# Side-chain substitutions in a minibinder for venom protein 59.1

The target is venom protein 59.1 from Lychas mucronatus.

Target sequence, possibly a single domain: EQECNCDKSCEPVKDCTFGTAMDKCGCCEVCAVGIGHFCGKFFNNAVCAEGLKCAKLGEGADGEALEICLRA

Starting binder sequence: GSFMKLFEKMFNTMSKEEQKAVIDIAYYMLEGEIEELSDLEIIDIAQSWGEDEGGYKNLSVEEAKEVLKEIAEIFKKLREEQ

The predicted pose of the binder on its target:
Amino acid sequence: EQECNCDKSCEPVKDCTFGTAMDKCGCCEVCAVGIGHFCGKFFNNAVCAEGLKCAKLGEGADGEALEICLRA
Amino acid sequence: GSFMKLFEKMFNTMSKEEQKAVIDIAYYMLEGEIEELSDLEIIDIAQSWGEDEGGYKNLSVEEAKEVLKEIAEIFKKLREEQ
């Protein structure tokens, strides 16, 4: 079960090769991942870099979403 | 890494239509775009797709390209089987 909770302090980010993005809840800035990288809830909540979208390609039997970063 | 294990679990339980879409996208990216990508993008993809316990951390560009080439060959064969 996922809930957004912005009570936690943010980890600082630096040296983000693909820039920064806000996490899923909009609480903290995180390093973005690049084109072709796994993303989304089941892949450590990775967030795609600017110009990309976290595209869902399919679902596993347990309801997991397979998502990767593709051009928006 | 856990990403590749999770990917394999998901892929093996997907419908044939979803499997085909994943294969086509992976093949397009790995065969069609590698020469268009920066070294850092190539490393990032290889680490994401090739990560396993003790696996593809701290890859050189040459190692990352080899990983992606091996993955691309796998998806090329899967695509031919579809």

All structures and binding changes described here are computed by a model, with nothing measured at the bench.

## I to S at position 45

What happens when a small, polar serine replaces I45 in the binder's third helix? The starting design, our first baseline, has no reliable placement on the target, so this isoleucine's contacts are unknown.

The score is essentially unchanged, and the baseline stays. This variant cannot be placed reliably either, leaving no contacts to interpret.

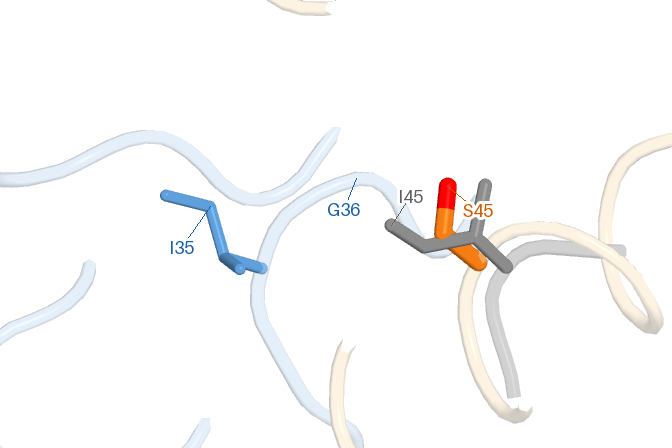
I to S at position 45 near target I35 and G36, with the old side chain gray, the new one orange and target residues blue. Each close-up shows one of several predicted models, with close polar atoms joined by dashes; only those that persist from model to model count as bonds in the text.

## L to K at position 6

How does lysine compare with leucine in the first helix, where L6 has no established contacts?

The calculation slightly favors this variant, which becomes the baseline. The binder now has a defined pose, with K6 hydrogen bonding to the backbone of target F42 and resting against F42 and F43. Lysine may suit the site because its carbon chain can lie along aromatic rings while its tip donates a hydrogen bond.

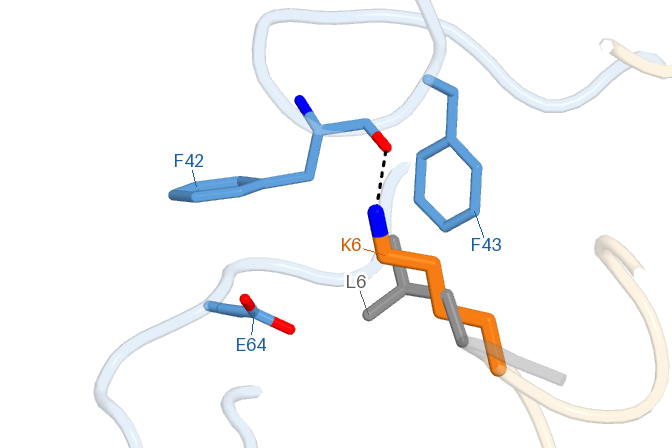
L to K at position 6, with target F42, F43 and E64.

## F to P at position 3

Can proline stand in for F3, a first-helix ring that touches target F38 and F43?

The predicted effect is negative, and the pose becomes uncertain. Proline removes the aromatic surface and constrains the backbone, either of which could unsettle this end of the interface.

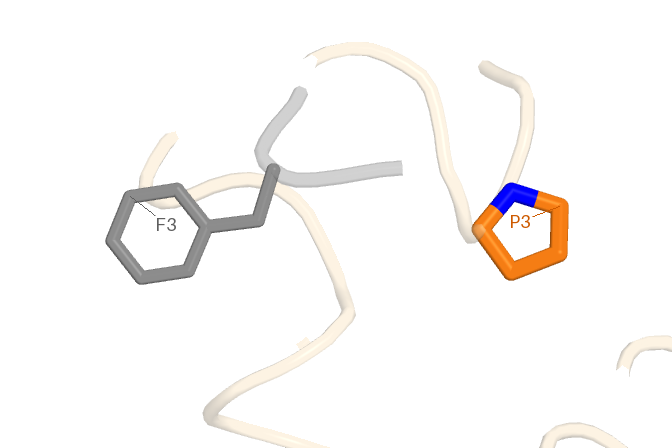
F to P at position 3, with the old binder overlaid on the new pose and no target residue near enough to draw.

## V to R at position 22

What does arginine do in the second helix, where V22 sits against target L57 and L66?

This variant is inferior by the score and has no dependable pose. A long, charged side chain is probably hard to accommodate against these nonpolar leucines.

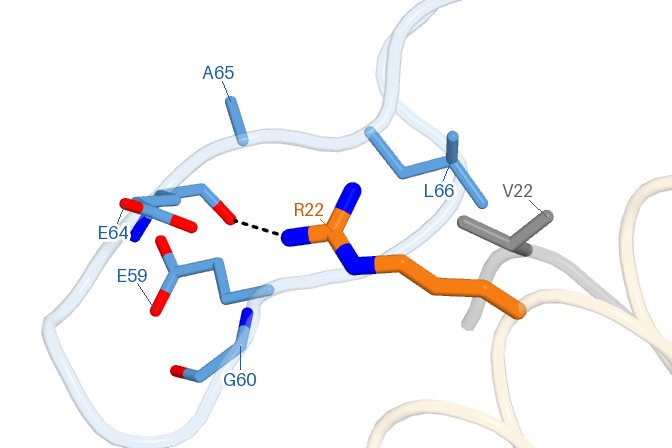
V to R at position 22 near target E59, E64 and L66, with the old binder overlaid on the new pose.

## F to L at position 3

Does the binder need an aromatic ring against target F38 and F43, or will leucine serve?

The calculation finds little difference, so F3 stays. L3 touches only target F43, while binder E18 gains a backbone hydrogen bond to target E59 but also sits near its like charge. These gains and losses may roughly cancel.

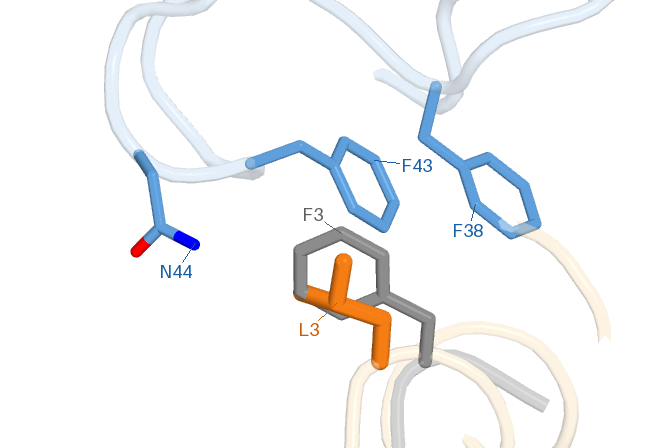
F to L at position 3, with target F38, F43 and N44.

## K to E at position 6, M to L at 10, M to D at 29, D to T at 44

What if three helices change together? Binder K6 contacts target F42 and F43, and M10 lies against target F43, E64, A65 and L66. Binder M29 meets target G36, while D44 touches target F18 and H37 and bonds to the G34 backbone.

The combination is disfavored by the calculation, and the binder's placement is no longer clear. Losing the lysine's hydrogen bond or putting charge at position 29 could contribute, but neither is tested alone.

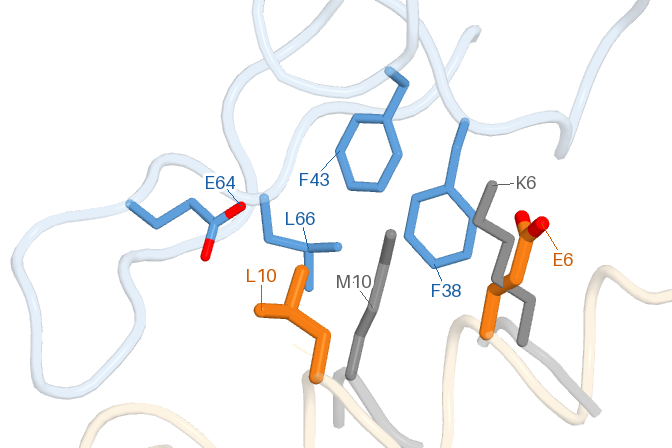
M to L at position 10 and K to E at 6 near target F38, F43, E64 and L66, with the old binder overlaid on the new pose.

## M to R at position 10, T to L at 13, E to Y at 33, I to T at 45

Can polar and nonpolar groups be redistributed across the interface? Binder M10 lies by target F43 and L66, and T13 bonds to the target's A61 backbone. Binder E33 forms a salt bridge with target R71, and I45 touches target I35 and G36.

By the score, the result is inferior. No trustworthy pose emerges, so the contacts cannot show which substitution is responsible.

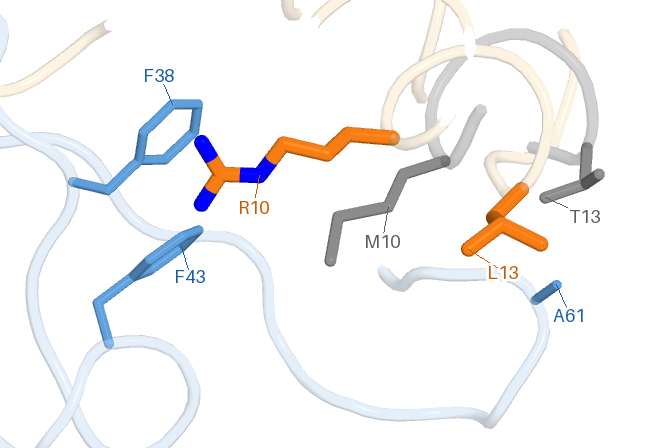
M to R at position 10 and T to L at 13 near target F38, F43 and A61, with the old binder overlaid on the new pose.

## F to Y at position 3, A to G at 26, Y to E at 28, D to E at 44

What comes of pairing conservative interface substitutions with others in the second helix? Binder F3 touches target F38 and F43, and D44 contacts target F18, G34 and H37. Binder A26 and Y28 make no lasting contact.

The predicted effect is about neutral, and nothing is carried forward. Y3 reaches additionally to target H37 and N44, hydrogen bonding to the latter, while E44 lacks the bond to target G34. Binder T13 and E18 also gain contacts, though glycine's cost to helix stability might offset these additions.

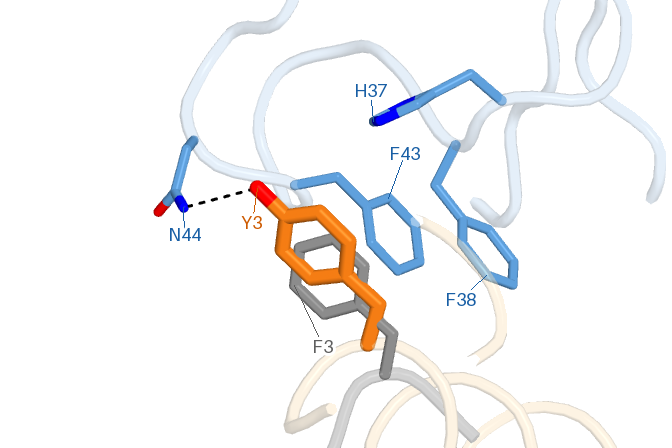
F to Y at position 3, with target H37, F38, F43 and N44.

## F to L at position 3, M to L at 10, E to T at 18, W to H at 49

How do more compact side chains fare? Binder F3 and M10 share target F43, E18 touches target G58, and W49 rests on target F38 while bonding to the G36 backbone.

The calculation disfavors this set and cannot settle on a pose. Since L3 is tolerated alone, the cost probably comes from the other substitutions or their combination.

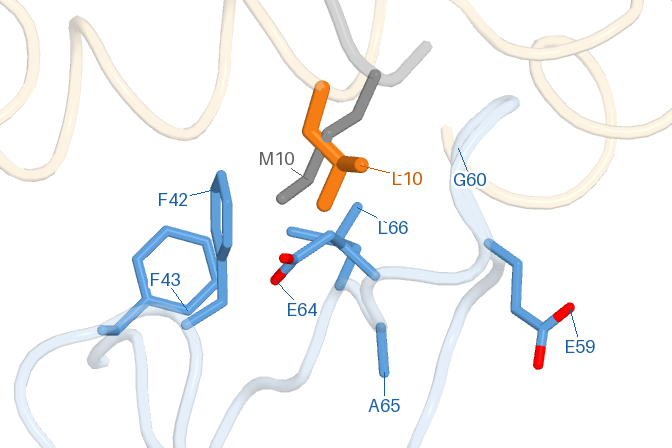
M to L at position 10, with target residues including F42, F43, E64 and L66.

## M to F at position 10

Would an aromatic ring suit the space that M10 occupies among target F43, E64, A65 and L66?

The substitution has a negative predicted effect and leaves the pose unresolved. Both residues are hydrophobic, so shape is the likely issue: a rigid ring may not fit where a slender methionine can bend.

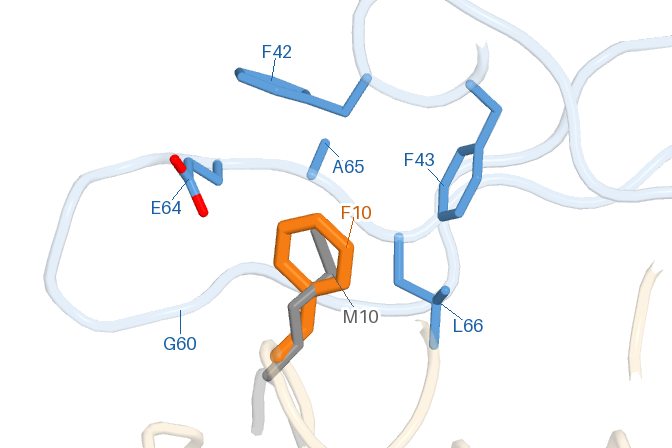
M to F at position 10, with target residues including F43, E64, A65 and L66.

## E to I at position 33

How much depends on the salt bridge between E33, in the binder's second helix, and target R71?

The score hardly moves, and the baseline is retained. I33 only grazes target I35 and R71; elsewhere, binder T13 gains target G60 and binder M14 loses target E59. That salt bridge appears dispensable.

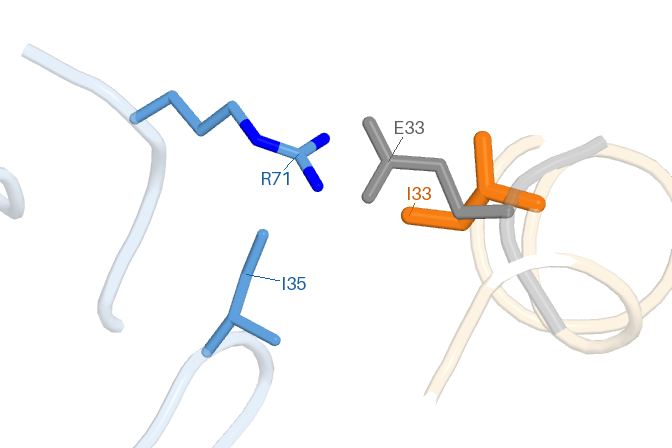
E to I at position 33, with target I35 and R71.

## G to E at position 32, E to I at 33, L to A at 37, S to I at 48

What if that same isoleucine arrives with other substitutions? Binder G32 has no persistent contact, E33 pairs with target R71, and loop residue L37 touches target I35. In the third helix, S48 hydrogen bonds to target H37 and the F38 backbone.

This variant is superior by the score, and all four substitutions enter the baseline. E32 takes over the salt bridge to target R71, I33 meets target I35 as A37 lets go, and I48 lies against target H37 and F38. Binder M4 also reaches F38, while D44 loses target G34 and H37. Better nonpolar coverage around F38 may outweigh the lost hydrogen bonds, but the credit belongs to the set.

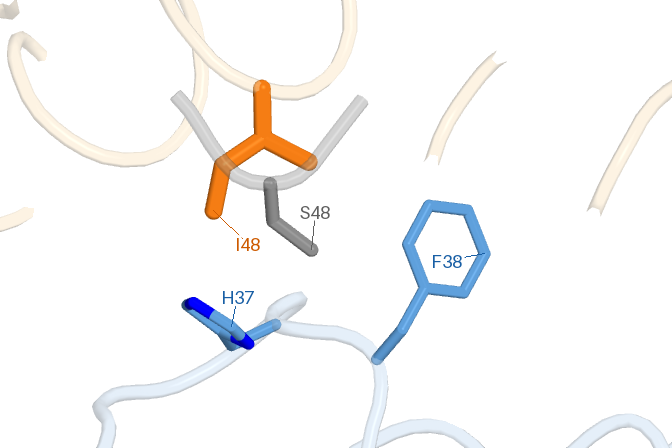
S to I at position 48, with target H37 and F38.

## F to L at position 7, M to V at 10, V to I at 22, D to H at 44

Can the side chains around target L66 be reshaped? Binder F7, M10 and V22 all touch it, and also reach target F38, F43 and L57, respectively. Binder D44 rests on target F18.

The predicted effect is strongly negative, with no reliable pose. Shrinking F7 and M10 together may hollow out the hydrophobic contact, although the other substitutions could matter too.

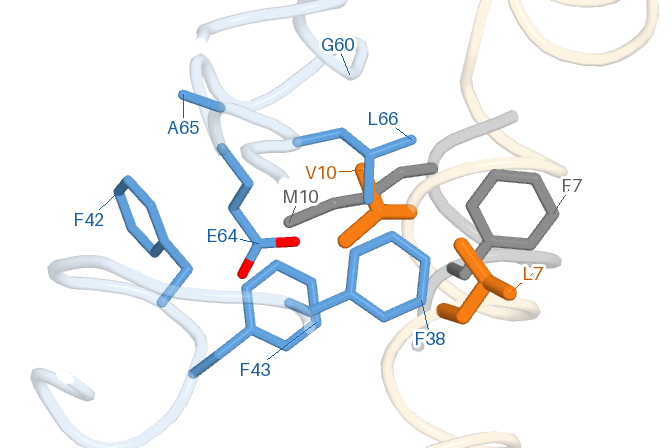
M to V at position 10 and F to L at 7, with target residues including F38, F42, F43 and L66.

## I to A at position 45

What follows from trimming I45, which now touches target G36, to alanine?

The calculation strongly favors it, and A45 joins the baseline. The alanine merely brushes target I35, so contacts do not explain the gain. A small, helix-friendly residue may let the third helix sit more comfortably. Serine, also small, makes no difference in the starting design, but it is a poorer helix former and that background lacks a defined pose.

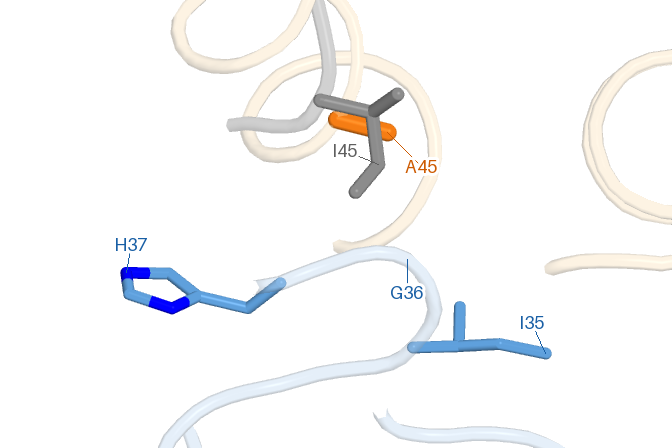
I to A at position 45, with target I35, G36 and H37.

## A to I at position 26

Is there room for a larger side chain at A26, a second-helix residue with no consistent target contact?

The predicted effect is positive, making this variant the baseline. I26 reaches target L57, and binder E18 now touches target G58. The extra hydrocarbon probably fills space beside the leucine that alanine leaves open.

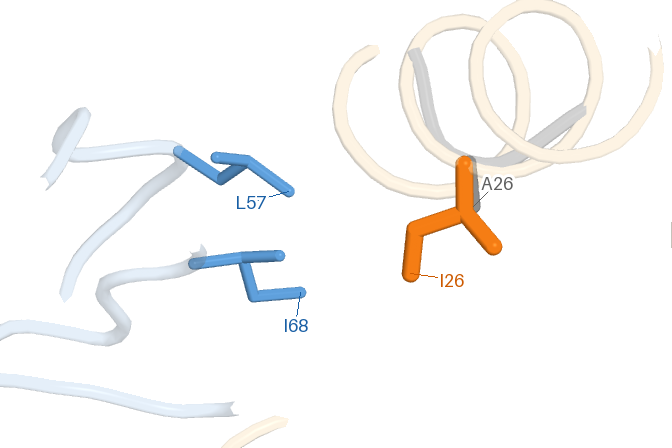
A to I at position 26, with target L57 and I68.

## F to L at position 7, M to L at 10, F to L at 11, E to D at 18

How does a leucine-rich first helix perform alongside a shorter acid? Binder F7 touches target F38 and L66, M10 spans target F42, F43 and E64 through L66, and F11 has no regular partner. Binder E18 touches target G58 and bonds to the E59 backbone.

The variant is far inferior by the score. L7 keeps only target L66, L10 keeps only F42 and L66, and neither L11 nor D18 holds a contact. Binder M4 also loses target F38. Thinner packing and the missing hydrogen bond plausibly share the blame.

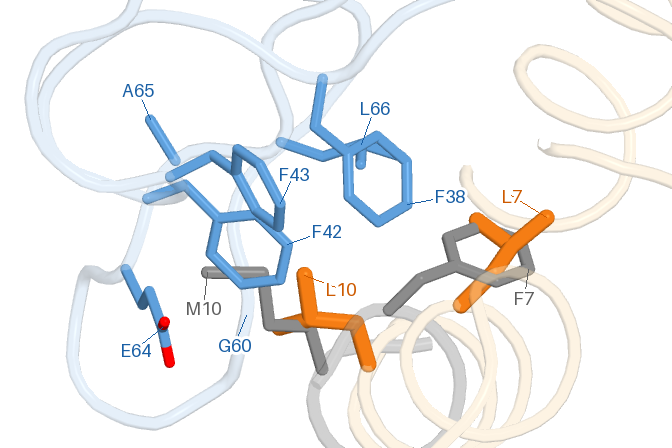
M to L at position 10 and F to L at 7, with target residues including F38, F42, F43 and L66.

## M to K at position 10

Could lysine replace M10, whose target neighbors include acidic E64 as well as nonpolar F42, F43, A65 and L66?

Lysine is disfavored by the calculation. K10 forms salt bridges with target D62 and E64 and touches F42 and G60, but gives up F43, A65 and L66. The charge pairs apparently cannot repay the loss of methionine's hydrophobic fit.

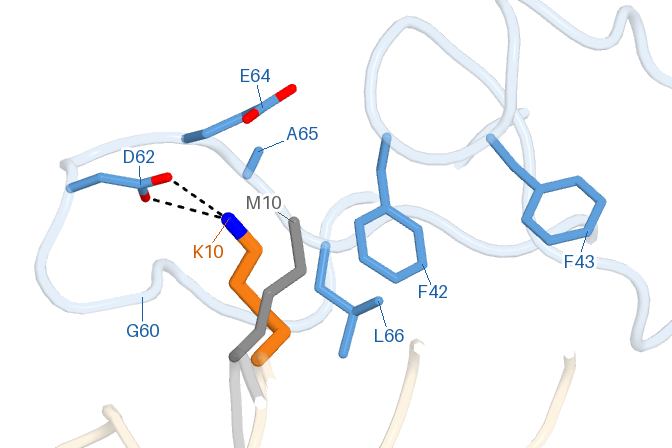
M to K at position 10, with target residues including F42, F43, D62 and E64.

## M to L at position 14

Are methionine and leucine interchangeable in the loop after the first helix, where M14 meets target G58, E59 and L66?

The predicted effect is slightly negative, so M14 remains. L14 keeps target G58 and E59 but misses L66, and binder E18 loses its hydrogen bond, although K6 gains one to target N44. Leucine's shorter reach may account for the small cost.

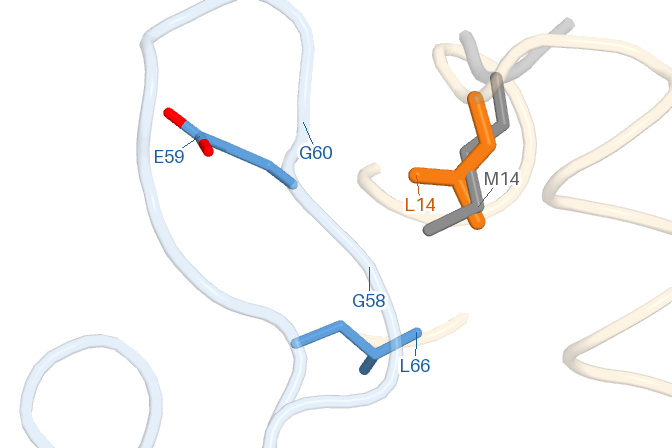
M to L at position 14, with target G58, E59, G60 and L66.

## F to D at position 3, F to L at 7, M to H at 10, I to D at 48

How does the target's aromatic patch respond to a more polar partner? Binder F3, F7 and I48 all touch target F38, while M10 covers target F42, F43 and E64 through L66.

The calculation strongly disfavors this variant. D3 retains only target F38, D48 only H37, and L7 scarcely reaches F38 or L66. H10 touches target F43 and hydrogen bonds to E64, while binder K6 loses its bond to F42. Exchanging hydrophobic cover for charge is a likely cause, though the individual effects cannot be separated.

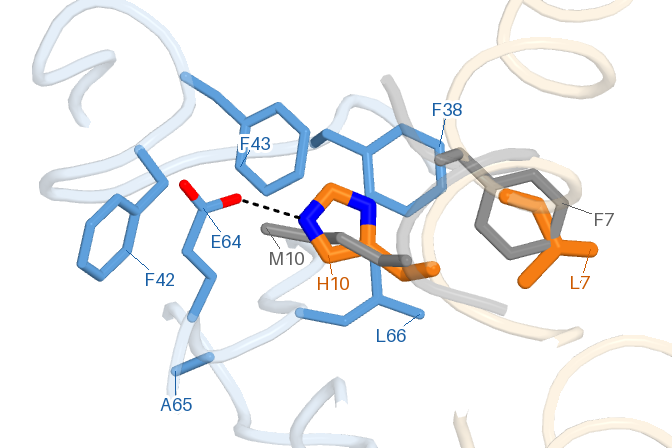
M to H at position 10 and F to L at 7, with target residues including F38, F43, E64 and L66.

## What this target wants from a binder

The best design is the baseline reached with A to I at position 26. It also carries K6, E32, I33, A37, A45 and I48, has a confidently predicted interface, and is far superior to the start by the score.

Final binder sequence: GSFMKKFEKMFNTMSKEEQKAVIDIIYYMLEEIIEEASDLEIIDAAQIWGEDEGGYKNLSVEEAKEVLKEIAEIFKKLREEQ

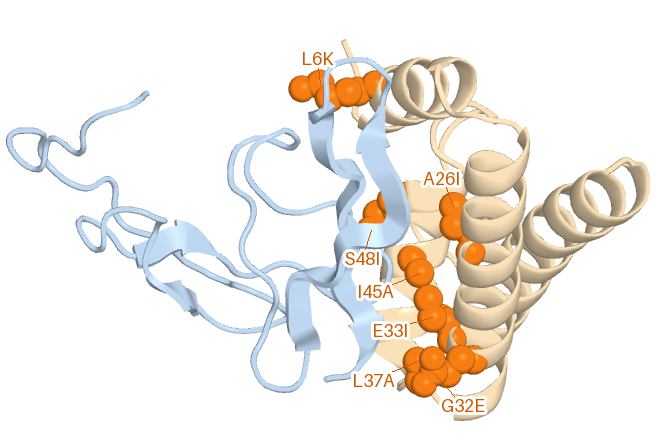
The final complex, with the target pale blue, the binder pale orange and side chains that differ from the start as orange spheres.

The predictions favor broad hydrophobic coverage of target F38, F42, F43 and L66, supplied by binder F3, M4, F7, M10, M14, I48 and W49. Flexible methionine is preferred over phenylalanine or lysine at position 10, and slightly over leucine at 14. Position 3 tolerates leucine and, in one combination, tyrosine. F7 looks worth keeping, although it is never changed alone.

Nonpolar residues are also favored against target L57, where binder V22, I25 and I26 gather, while position 45 does best with a small alanine. Around this packing, binder K6, T13, E18 and W49 hydrogen bond to the target backbone. Binder E41 supplies the final salt bridge to target R71.

The calculation argues against proline at position 3, positive charge at 10 or 22, and combinations that shrink or add charge to the side chains covering the target's aromatic patch. Extra salt bridges are not predicted to compensate for losing that close nonpolar fit.